Redesigning a nanobody against a fungal peptidyl-tRNA hydrolase

The target is peptidyl-tRNA hydrolase from Fungi, and the binder is a nanobody.

Target sequence: MQLDLDLAGYSALAAISLSIGFIAARLLNERSFTKPANDGIYSVTEDCKLVLVVRMDLKMGPGKIAAQCSHATLGCYRAMRSRNPVLLNHWERTGQTKVALRCPNEDELIALQKEAQRLNICVQTIRDAGRTQITAGSRTVLGILGPTRLVNQVTGMLRLL

Starting nanobody sequence: QVQLQESGGGLVQAGESLRLSCAASGGSISNYHMGWFRQAPGKEREFVASINRFGVPTYAMDFVKGRFTISRDNSKNTLYLQMNSLKPEDTAVYYCAAMKRIDDYKKAESYDYWGQGTQVTVSS

Predicted complex (target, then binder):
């Protein structure tokens, strides 16, 4: 019975290749697991809300506002499902609190978006598809979902819709 | 309740620069949307520029853009208007204003607190 040294060589090479792939996957997963699971400065029991900021200078009718806010709600939900599902579940189970606010123009809406991003809170910008009287691609509604304390730092001076 | 006082106005020749200041007292302006308005004789008060609580400015359209710069220093509780390349058409009383709740910042009616104004006169 002859021992096949080529077969032993193939087995060793395969083991090395699988080990390298496993290490690479762990490094990618470590960043993903570490960052999404704990964004750091709030507890999962903290009050959360969704704020919907509506641009008033576009003069959207009530039906358009409702549709754009609905898009923003779904956008924030889907983004939070990937990003921080524990916080999303907390907001959902504690009543899905939503507040509609107004802002006067696009420059203020962009400034609010940038501040929400700086605070690392979920923010979603809704753009119109251009099938109405407003310019195609216009920013219409900003959705911000997160701890009430942080969301209020961004939007606390805005009036209710 | 915030009180506002403008300074830095005066008489200048066309092409010169002025810097207006608006000192606030009785409260912090750090959470307020701040604005500059002006009123020429026989005309209604008109929007010049505003700056939100994050420091993002907005200017009246063509006639001030590129010549005027609004800024704020919350640590000094002060609003500024740098006016460059002044023209005789810029002659007016300039007013500082503060908005407690964010609303249409181009409308004077949206502002809750007003200074007494400072005269800017630009001669040709």
């Amino acid at each position: 019975m002859q021992l096949d040294l080529d077969l032993a060589g193939y087995s060793a090479l395969a083991a090395i290749s699988l080990s390298i792939g496993f290490i690479a996957a762990r490094l990618l997963n470590e960043r993903s697991f570490t960052k999404p699971a704990n964004d750091g400065i709030y507890s999962v029991t903290e009050d959360c809300k969704l704020v919907l900021v509506v641009r008033m200078d576009l003069k959207m009718g009530p039906g358009k506002i409702a549709a754009q806010c609905s898009h923003a709600t779904l956008g924030c939900y889907r983004a939070m499902r990937s990003r921080n599902p524990v916080l999303l579940n907390h907001w959902e189970r504690t009543g899905q609190t939503k507040v509609a606010l107004r802002c006067p123009n696009e420059d203020e809406l962009i400034a609010l978006q940038k501040e929400a991003q700086r605070l690392n809170i979920c923010v979603q910008t809704i753009r119109d598809a251009g099938r109405t009287q407003i310019t195609a691609g216009s920013r219409t509604v900003l959705g911000i979902l997160g701890p009430t304390r942080l969301v209020n730092q961004v939007t606390g001076m805005l009036r209710l819709l | 309740q915030v009180q506002l006082q403008e300074s830095g106005g005066g008489l200048v020749q066309a092409g010169e620069s002025l810097r207006l200041s608006c000192a606030a007292s009785g409260g912090s302006i750090s959470n307020y949307h701040m604005g500059w308005f002006r009123q020429a004789p026989g005309k209604e008060r008109e929007f010049v520029a505003s700056i939100n609580r994050f420091g993002v400015p907005t200017y009246a359209m063509d006639f001030v853009k590129g010549r005027f710069t609004i800024s704020r220093d919350n640590s000094k509780n002060t609003l500024y208007l740098q006016m460059n390349s002044l023209k005789p058409e810029d002659t007016a009383v300039y007013y500082c204003a503060a908005m407690k709740r964010i609303d249409d910042y181009k409308k004077a009616e949206s502002y809750d607190y007003w200074g007494q104004g400072t005269q800017v006169t630009v001669s040709s």

Every structure and binding outcome described here is computed by a model, and none of it is an experimental result. Residues are numbered sequentially along each chain.

The first design carries K100M + R101E, two neighbouring edits in CDR3, the nanobody's third binding loop. The starting nanobody is the baseline, and the model cannot place it on the target reliably, so there are no trustworthy contacts to list for K100 or R101. Binding to the target is predicted to show a loss relative to the baseline, which stays as it is. The new pose is no more dependable than the old one. The pair removes two positive charges and adds a negative one, and that change in the loop's charge may be what hurts.

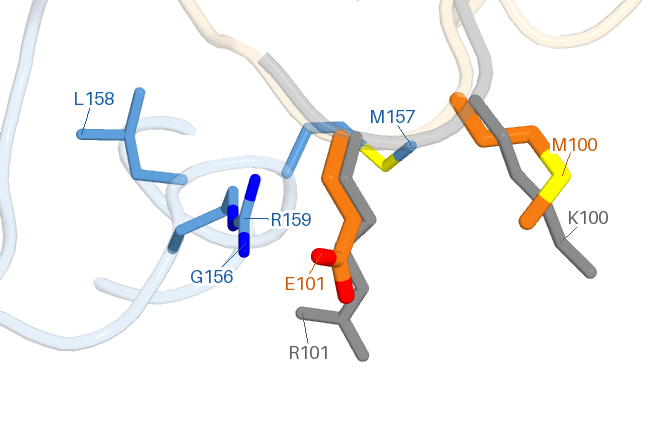
Close-up of K100M + R101E, with the old side chains in gray, the new ones in orange and the target's G156, M157, L158 and R159 in blue. The close-ups each come from a single predicted structure, whose polar contacts are dashed; the discussion ignores those that don't recur across predictions.

The next design combines R53I + F54S in CDR2 with D103N in CDR3. None of the three original residues has a reliably modelled contact. So, this variant versus the baseline: it is predicted to bind weaker, and the baseline is kept. Again no contacts can be trusted. One plausible contributor is F54S, which swaps a large aromatic side chain for a small polar one, but the three edits cannot be separated.

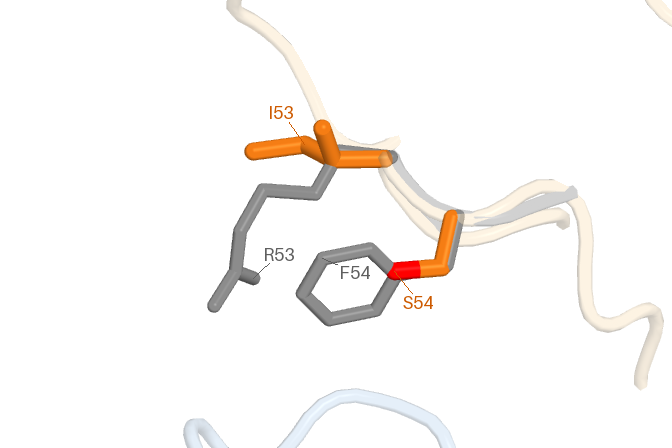
Close-up of R53I + F54S + D103N, with the old binder laid onto the new pose and no target residue close enough to be drawn.

R101T + D103Y + Y105W rework CDR3 alone. The starting residues at these positions still have no dependable placement against the target. The variant, judged against the target, shows a predicted loss in affinity, and the baseline does not change. The new pose is equally uncertain. Two of the edits add aromatic bulk, which might crowd the loop, though nothing in the model confirms it.

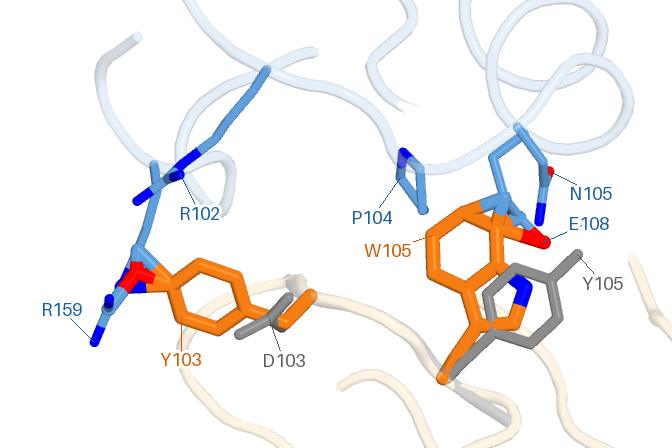
Close-up of R101T + D103Y + Y105W, with the old binder laid onto the new pose and the target's R102, P104, N105, E108 and R159 drawn.

R53F + D103N + Y105W touch both CDR2 and CDR3, at positions whose original contacts remain unknown. A note on this combination: it is predicted to weaken affinity for the target, so the baseline stands. No reliable contacts appear for the new residues, and the contacts therefore cannot explain the drop or say which edit is responsible.

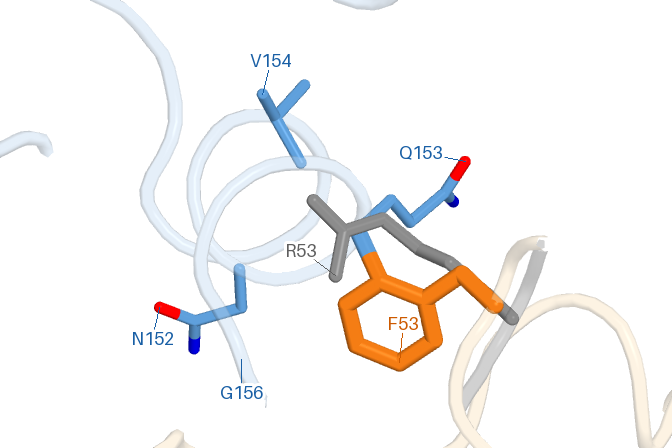
Close-up of R53F, with the old binder laid onto the new pose and the target's N152, Q153, V154 and G156 drawn.

I102T is a single edit in the middle of CDR3, where I102 has no confidently modelled partner. Put simply, I102T is predicted to make this binder stick to the target less tightly, and the baseline is unchanged. Because the edit stands alone, the loss belongs to it. Threonine is more polar than isoleucine and offers less greasy surface, which suggests that position 102 prefers a hydrophobic side chain, even though the pose is too uncertain to show why.

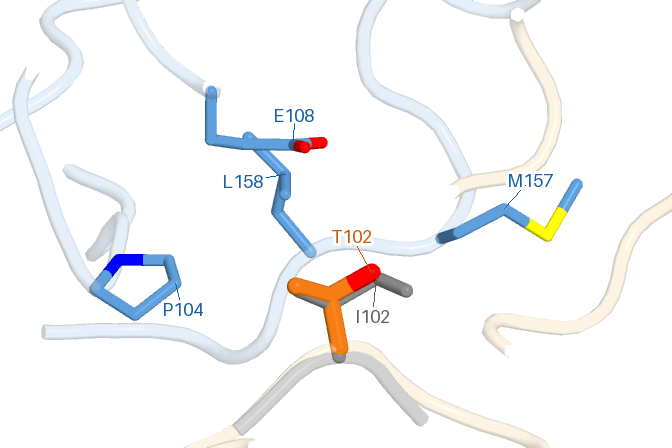
Close-up of I102T, with the target's P104, E108, M157 and L158 drawn.

I102W + Y105S enlarge one CDR3 side chain and shrink another. Neither original residue has a settled contact. Binding affinity following this pair turns out lower by prediction, and the baseline is retained. The new contacts are no clearer. Tryptophan keeps the hydrophobic character at 102 but is much larger, so size may matter there too; the accompanying Y105S leaves that open.

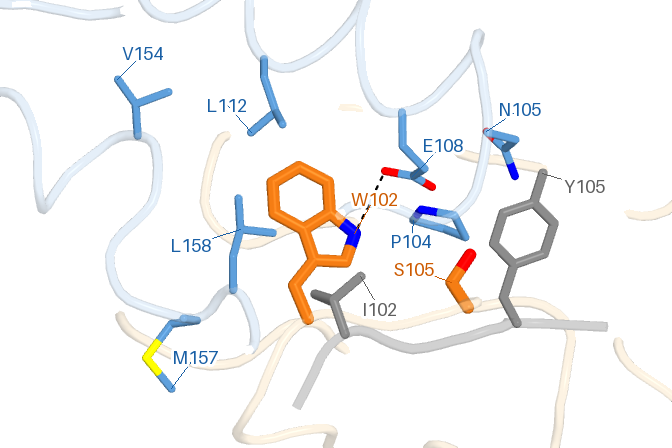
Close-up of I102W + Y105S, with the target's P104, N105, E108, L112, V154, M157 and L158 drawn.

H33R + R53W place a positive charge in CDR1 and a large aromatic in CDR2. Before the edits, H33 and R53 have no reliable contacts. Binding is predicted to show a gain over the baseline, and this design becomes the new baseline. The modelled pose now gives both residues clear roles. R33 forms a salt bridge with the target's E108, on a helix. W53 packs against the target's L112, V154 and M157, and its side chain hydrogen-bonds to the backbone of Q153 and V154. Opposite charges at one position and hydrophobic surface at the other probably both help, but the edits arrive together and their shares are unknown.

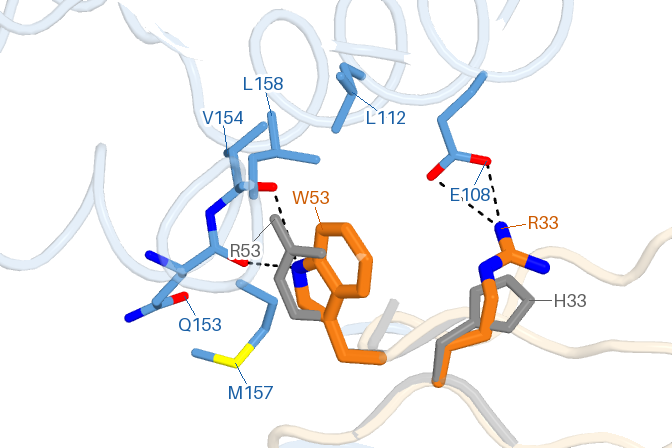
Close-up of H33R + R53W, with the old binder laid onto the new pose and the target's E108, L112, Q153, V154, M157 and L158 drawn.

R101K + I102M + E109S return to CDR3. In the baseline, the side chain of R101 hydrogen-bonds to the backbone of the target's G156 and packs on R159. I102 lies against M157 and L158 and shares a backbone-to-backbone hydrogen bond with M157. E109 has no lasting contact. So, this variant versus the baseline: it is predicted to bind much tighter, and it is carried forward. K101 keeps the bond to G156 and now packs on M157 as well as R159. M102 keeps its backbone bond to M157, adds another from its own backbone to R159, and rests against P104, E108 and L158. S109 still touches nothing steadily, and W53 gives up its packing on L112. Methionine's long, flexible hydrophobic side chain may suit this surface, though the gain belongs to the set of three.

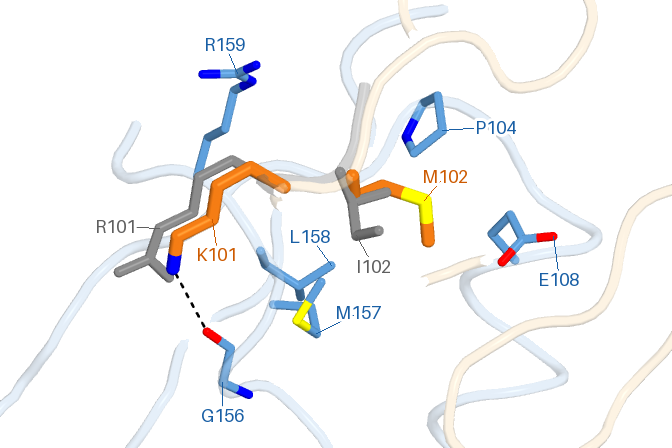
Close-up of R101K + I102M, with the target's P104, E108, G156, M157, L158 and R159 drawn.

Y32G + R33K alter CDR1. Y32 makes no steady contact with the target, while R33 holds the salt bridge to E108. The variant, judged against the target, shows a large predicted loss in affinity, and the baseline stays. K33 still pairs with E108, and G32 only grazes M157, so the contacts do not account for such a drop. Glycine can make a loop more flexible, which is one possible cause.

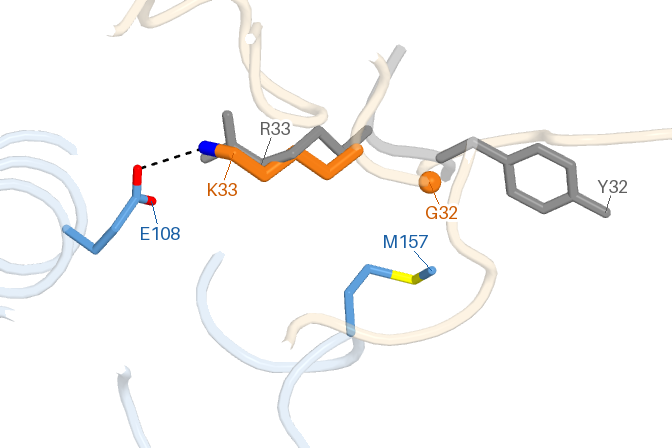
Close-up of Y32G + R33K, with the target's E108 and M157 drawn.

F54M + K100N pair a CDR2 edit with one in CDR3. F54 packs on the target's A111, L112 and E115, and K100 has only a marginal contact with M157. A note on this pair: it is predicted to weaken affinity for the target severely, so the baseline remains. The model no longer places the binder with confidence, and neither new residue has a usable contact. Losing the flat aromatic surface of F54 is the likelier cause, given how little K100 touches, but the pair does not prove it.

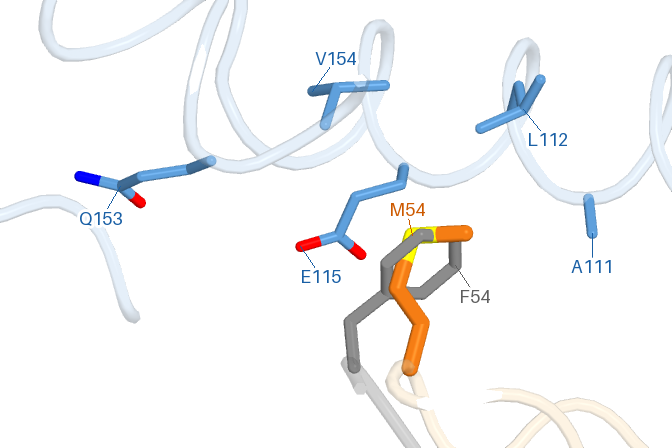
Close-up of F54M, with the target's A111, L112, E115, Q153 and V154 drawn.

W53R is a lone edit in CDR2. In the baseline, W53 packs on M157 and L158, and its side chain hydrogen-bonds to the backbone of Q153 and V154. Put simply, W53R is predicted to make this binder stick to the target far less tightly, and the baseline is kept. The confident pose disappears with the tryptophan. Here the effect is isolated: a charged arginine probably cannot replace a broad aromatic side chain against these hydrophobic residues.

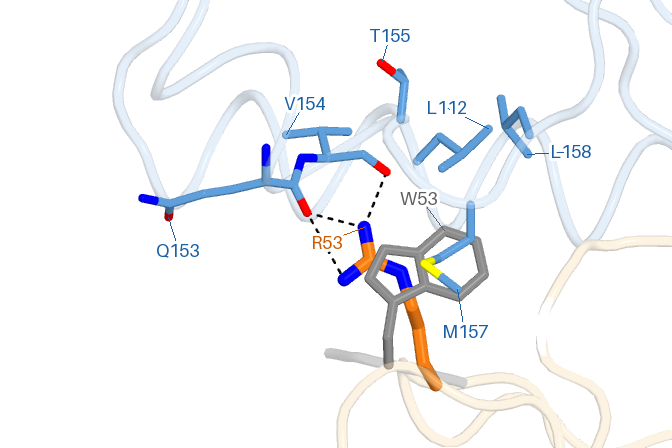
Close-up of W53R, with the target's L112, Q153, V154, T155, M157 and L158 drawn.

N52D + F54V + D103F span CDR2 and CDR3. N52 lightly contacts E108 and A111, F54 packs on A111, L112 and E115, and D103 sits at the edge of P104 and R159. Binding affinity following these edits turns out far lower by prediction, and the baseline does not move. No reliable contacts survive. N52D puts a negative charge close to the target's negative E108, which may contribute, but the three effects are tangled together.

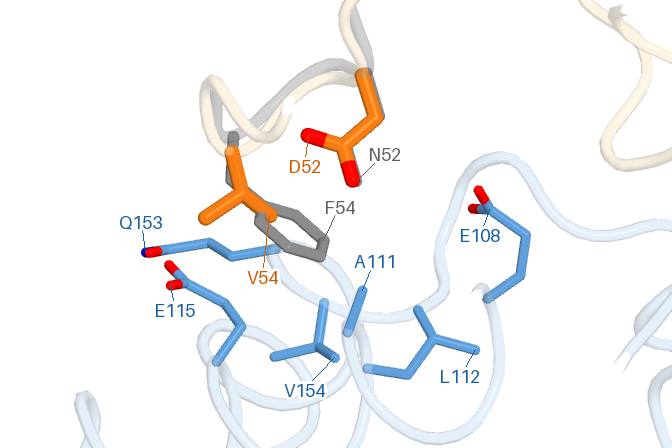
Close-up of N52D + F54V, with the variant laid onto the earlier design's pose and the target's E108, A111, L112, E115, Q153 and V154 drawn.

Y105A is a single CDR3 edit at a residue that packs on the target's E108. Binding is predicted to show a gain over the baseline, and the design becomes the new baseline. A105 has only a slight contact with E108, so the improvement comes despite less contact. A plausible reading is that a bulky aromatic gains little by resting on a charged residue, and that a small side chain relieves crowding.

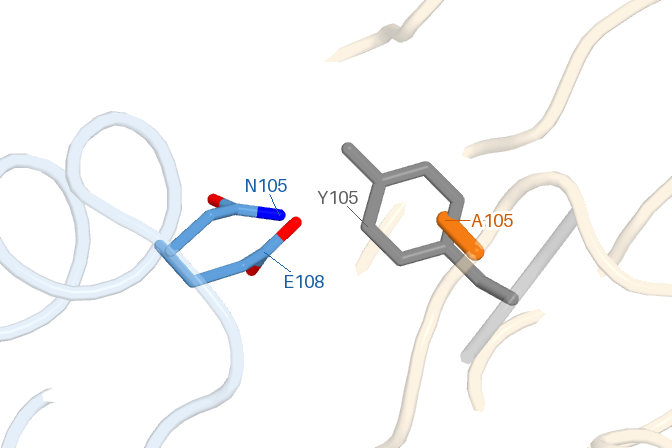
Close-up of Y105A, with the target's N105 and E108 drawn.

K100R + K101Y change two neighbours in CDR3. K100 just reaches M157, whereas K101 hydrogen-bonds through its side chain to the backbone of G156 and packs on M157 and R159. So, this variant versus the baseline: they are predicted to bind about the same, and the baseline is kept. R100 contacts M157 as lightly as before. Y101 still packs on M157 and R159 but loses the bond to G156; its aromatic surface may make up for that.

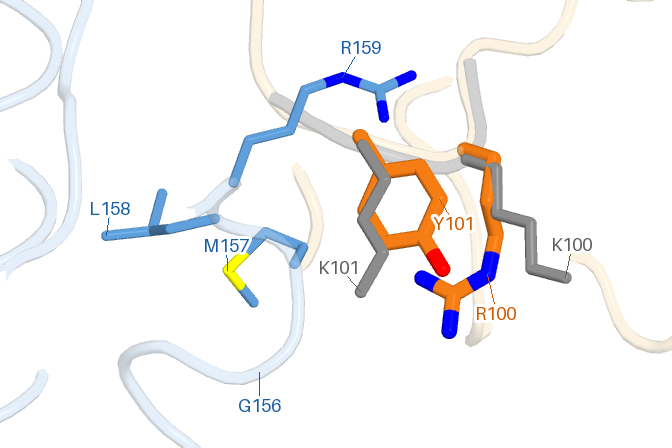
Close-up of K100R + K101Y, with the target's G156, M157, L158 and R159 drawn.

T58H + M102I + D103Y combine one CDR2 edit with two in CDR3. T58 has no steady contact, D103 brushes P104, and M102 packs on P104, E108, L112 and L158 while its backbone bonds to that of M157. The variant, judged against the target, shows a large predicted loss in affinity, and the baseline holds. The confident pose is gone. Isoleucine is shorter and stiffer than methionine and may fill this site less well, but the other two edits could also be at fault.

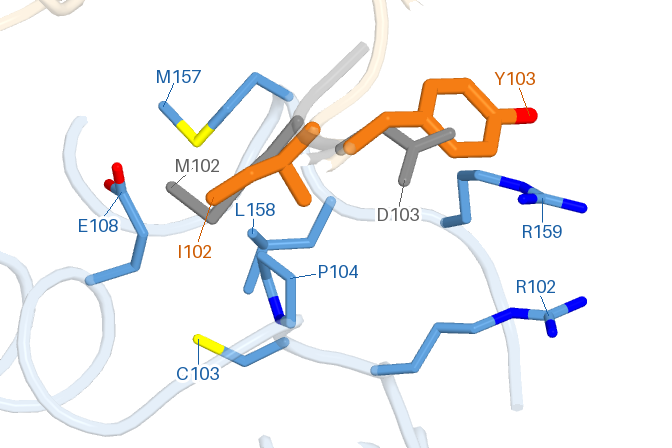
Close-up of M102I + D103Y, with the target's R102, C103, P104, E108, M157, L158 and R159 drawn.

The best design overall is therefore the one completed by Y105A. It differs from the starting nanobody by H33R, R53W, R101K, I102M, Y105A and E109S, and it is predicted to bind far better, with a confident modelled interface.

Final nanobody sequence: QVQLQESGGGLVQAGESLRLSCAASGGSISNYRMGWFRQAPGKEREFVASINWFGVPTYAMDFVKGRFTISRDNSKNTLYLQMNSLKPEDTAVYYCAAMKKMDDAKKASSYDYWGQGTQVTVSS

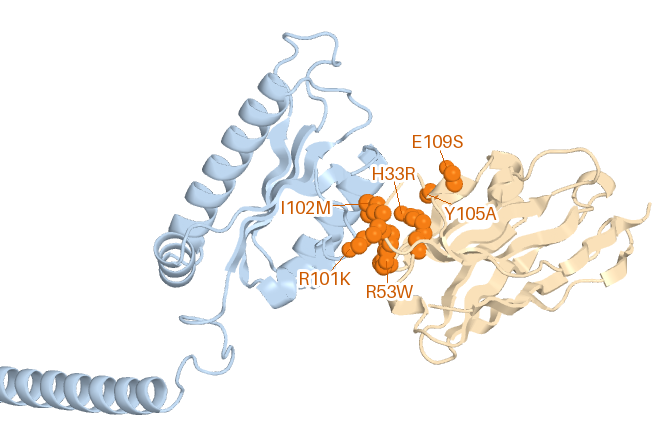
The whole final complex, with the target in pale blue, the binder in pale orange and the side chains that differ from the start as orange spheres.

What the predictions favor for this target is a hydrophobic core with a few well-placed polar contacts. Position 53 wants tryptophan, lying against M157; this is the best-supported lesson, since W53R alone undoes the interface. Position 54 wants phenylalanine, packed on L112, E115, V154 and M157; serine, methionine and valine all accompany losses, though never alone. Position 102 favors methionine among P104, E108, L112 and L158. Threonine there is worse by itself, at least in the starting nanobody, while tryptophan and isoleucine fall short only in company. Position 33 suits arginine, facing the negative E108; lysine keeps that salt bridge, but its one test is clouded by Y32G. Position 101 needs a side chain that can pack on M157 and R159, and lysine or tyrosine serves, while glutamate and threonine appear only in weaker combinations. Position 105 is best kept small, with alanine the clearest choice. It is also prudent to leave D103 alone, since every design that changes it is predicted to lose, and to avoid placing new negative charge near E108, though neither caution has been tested in isolation.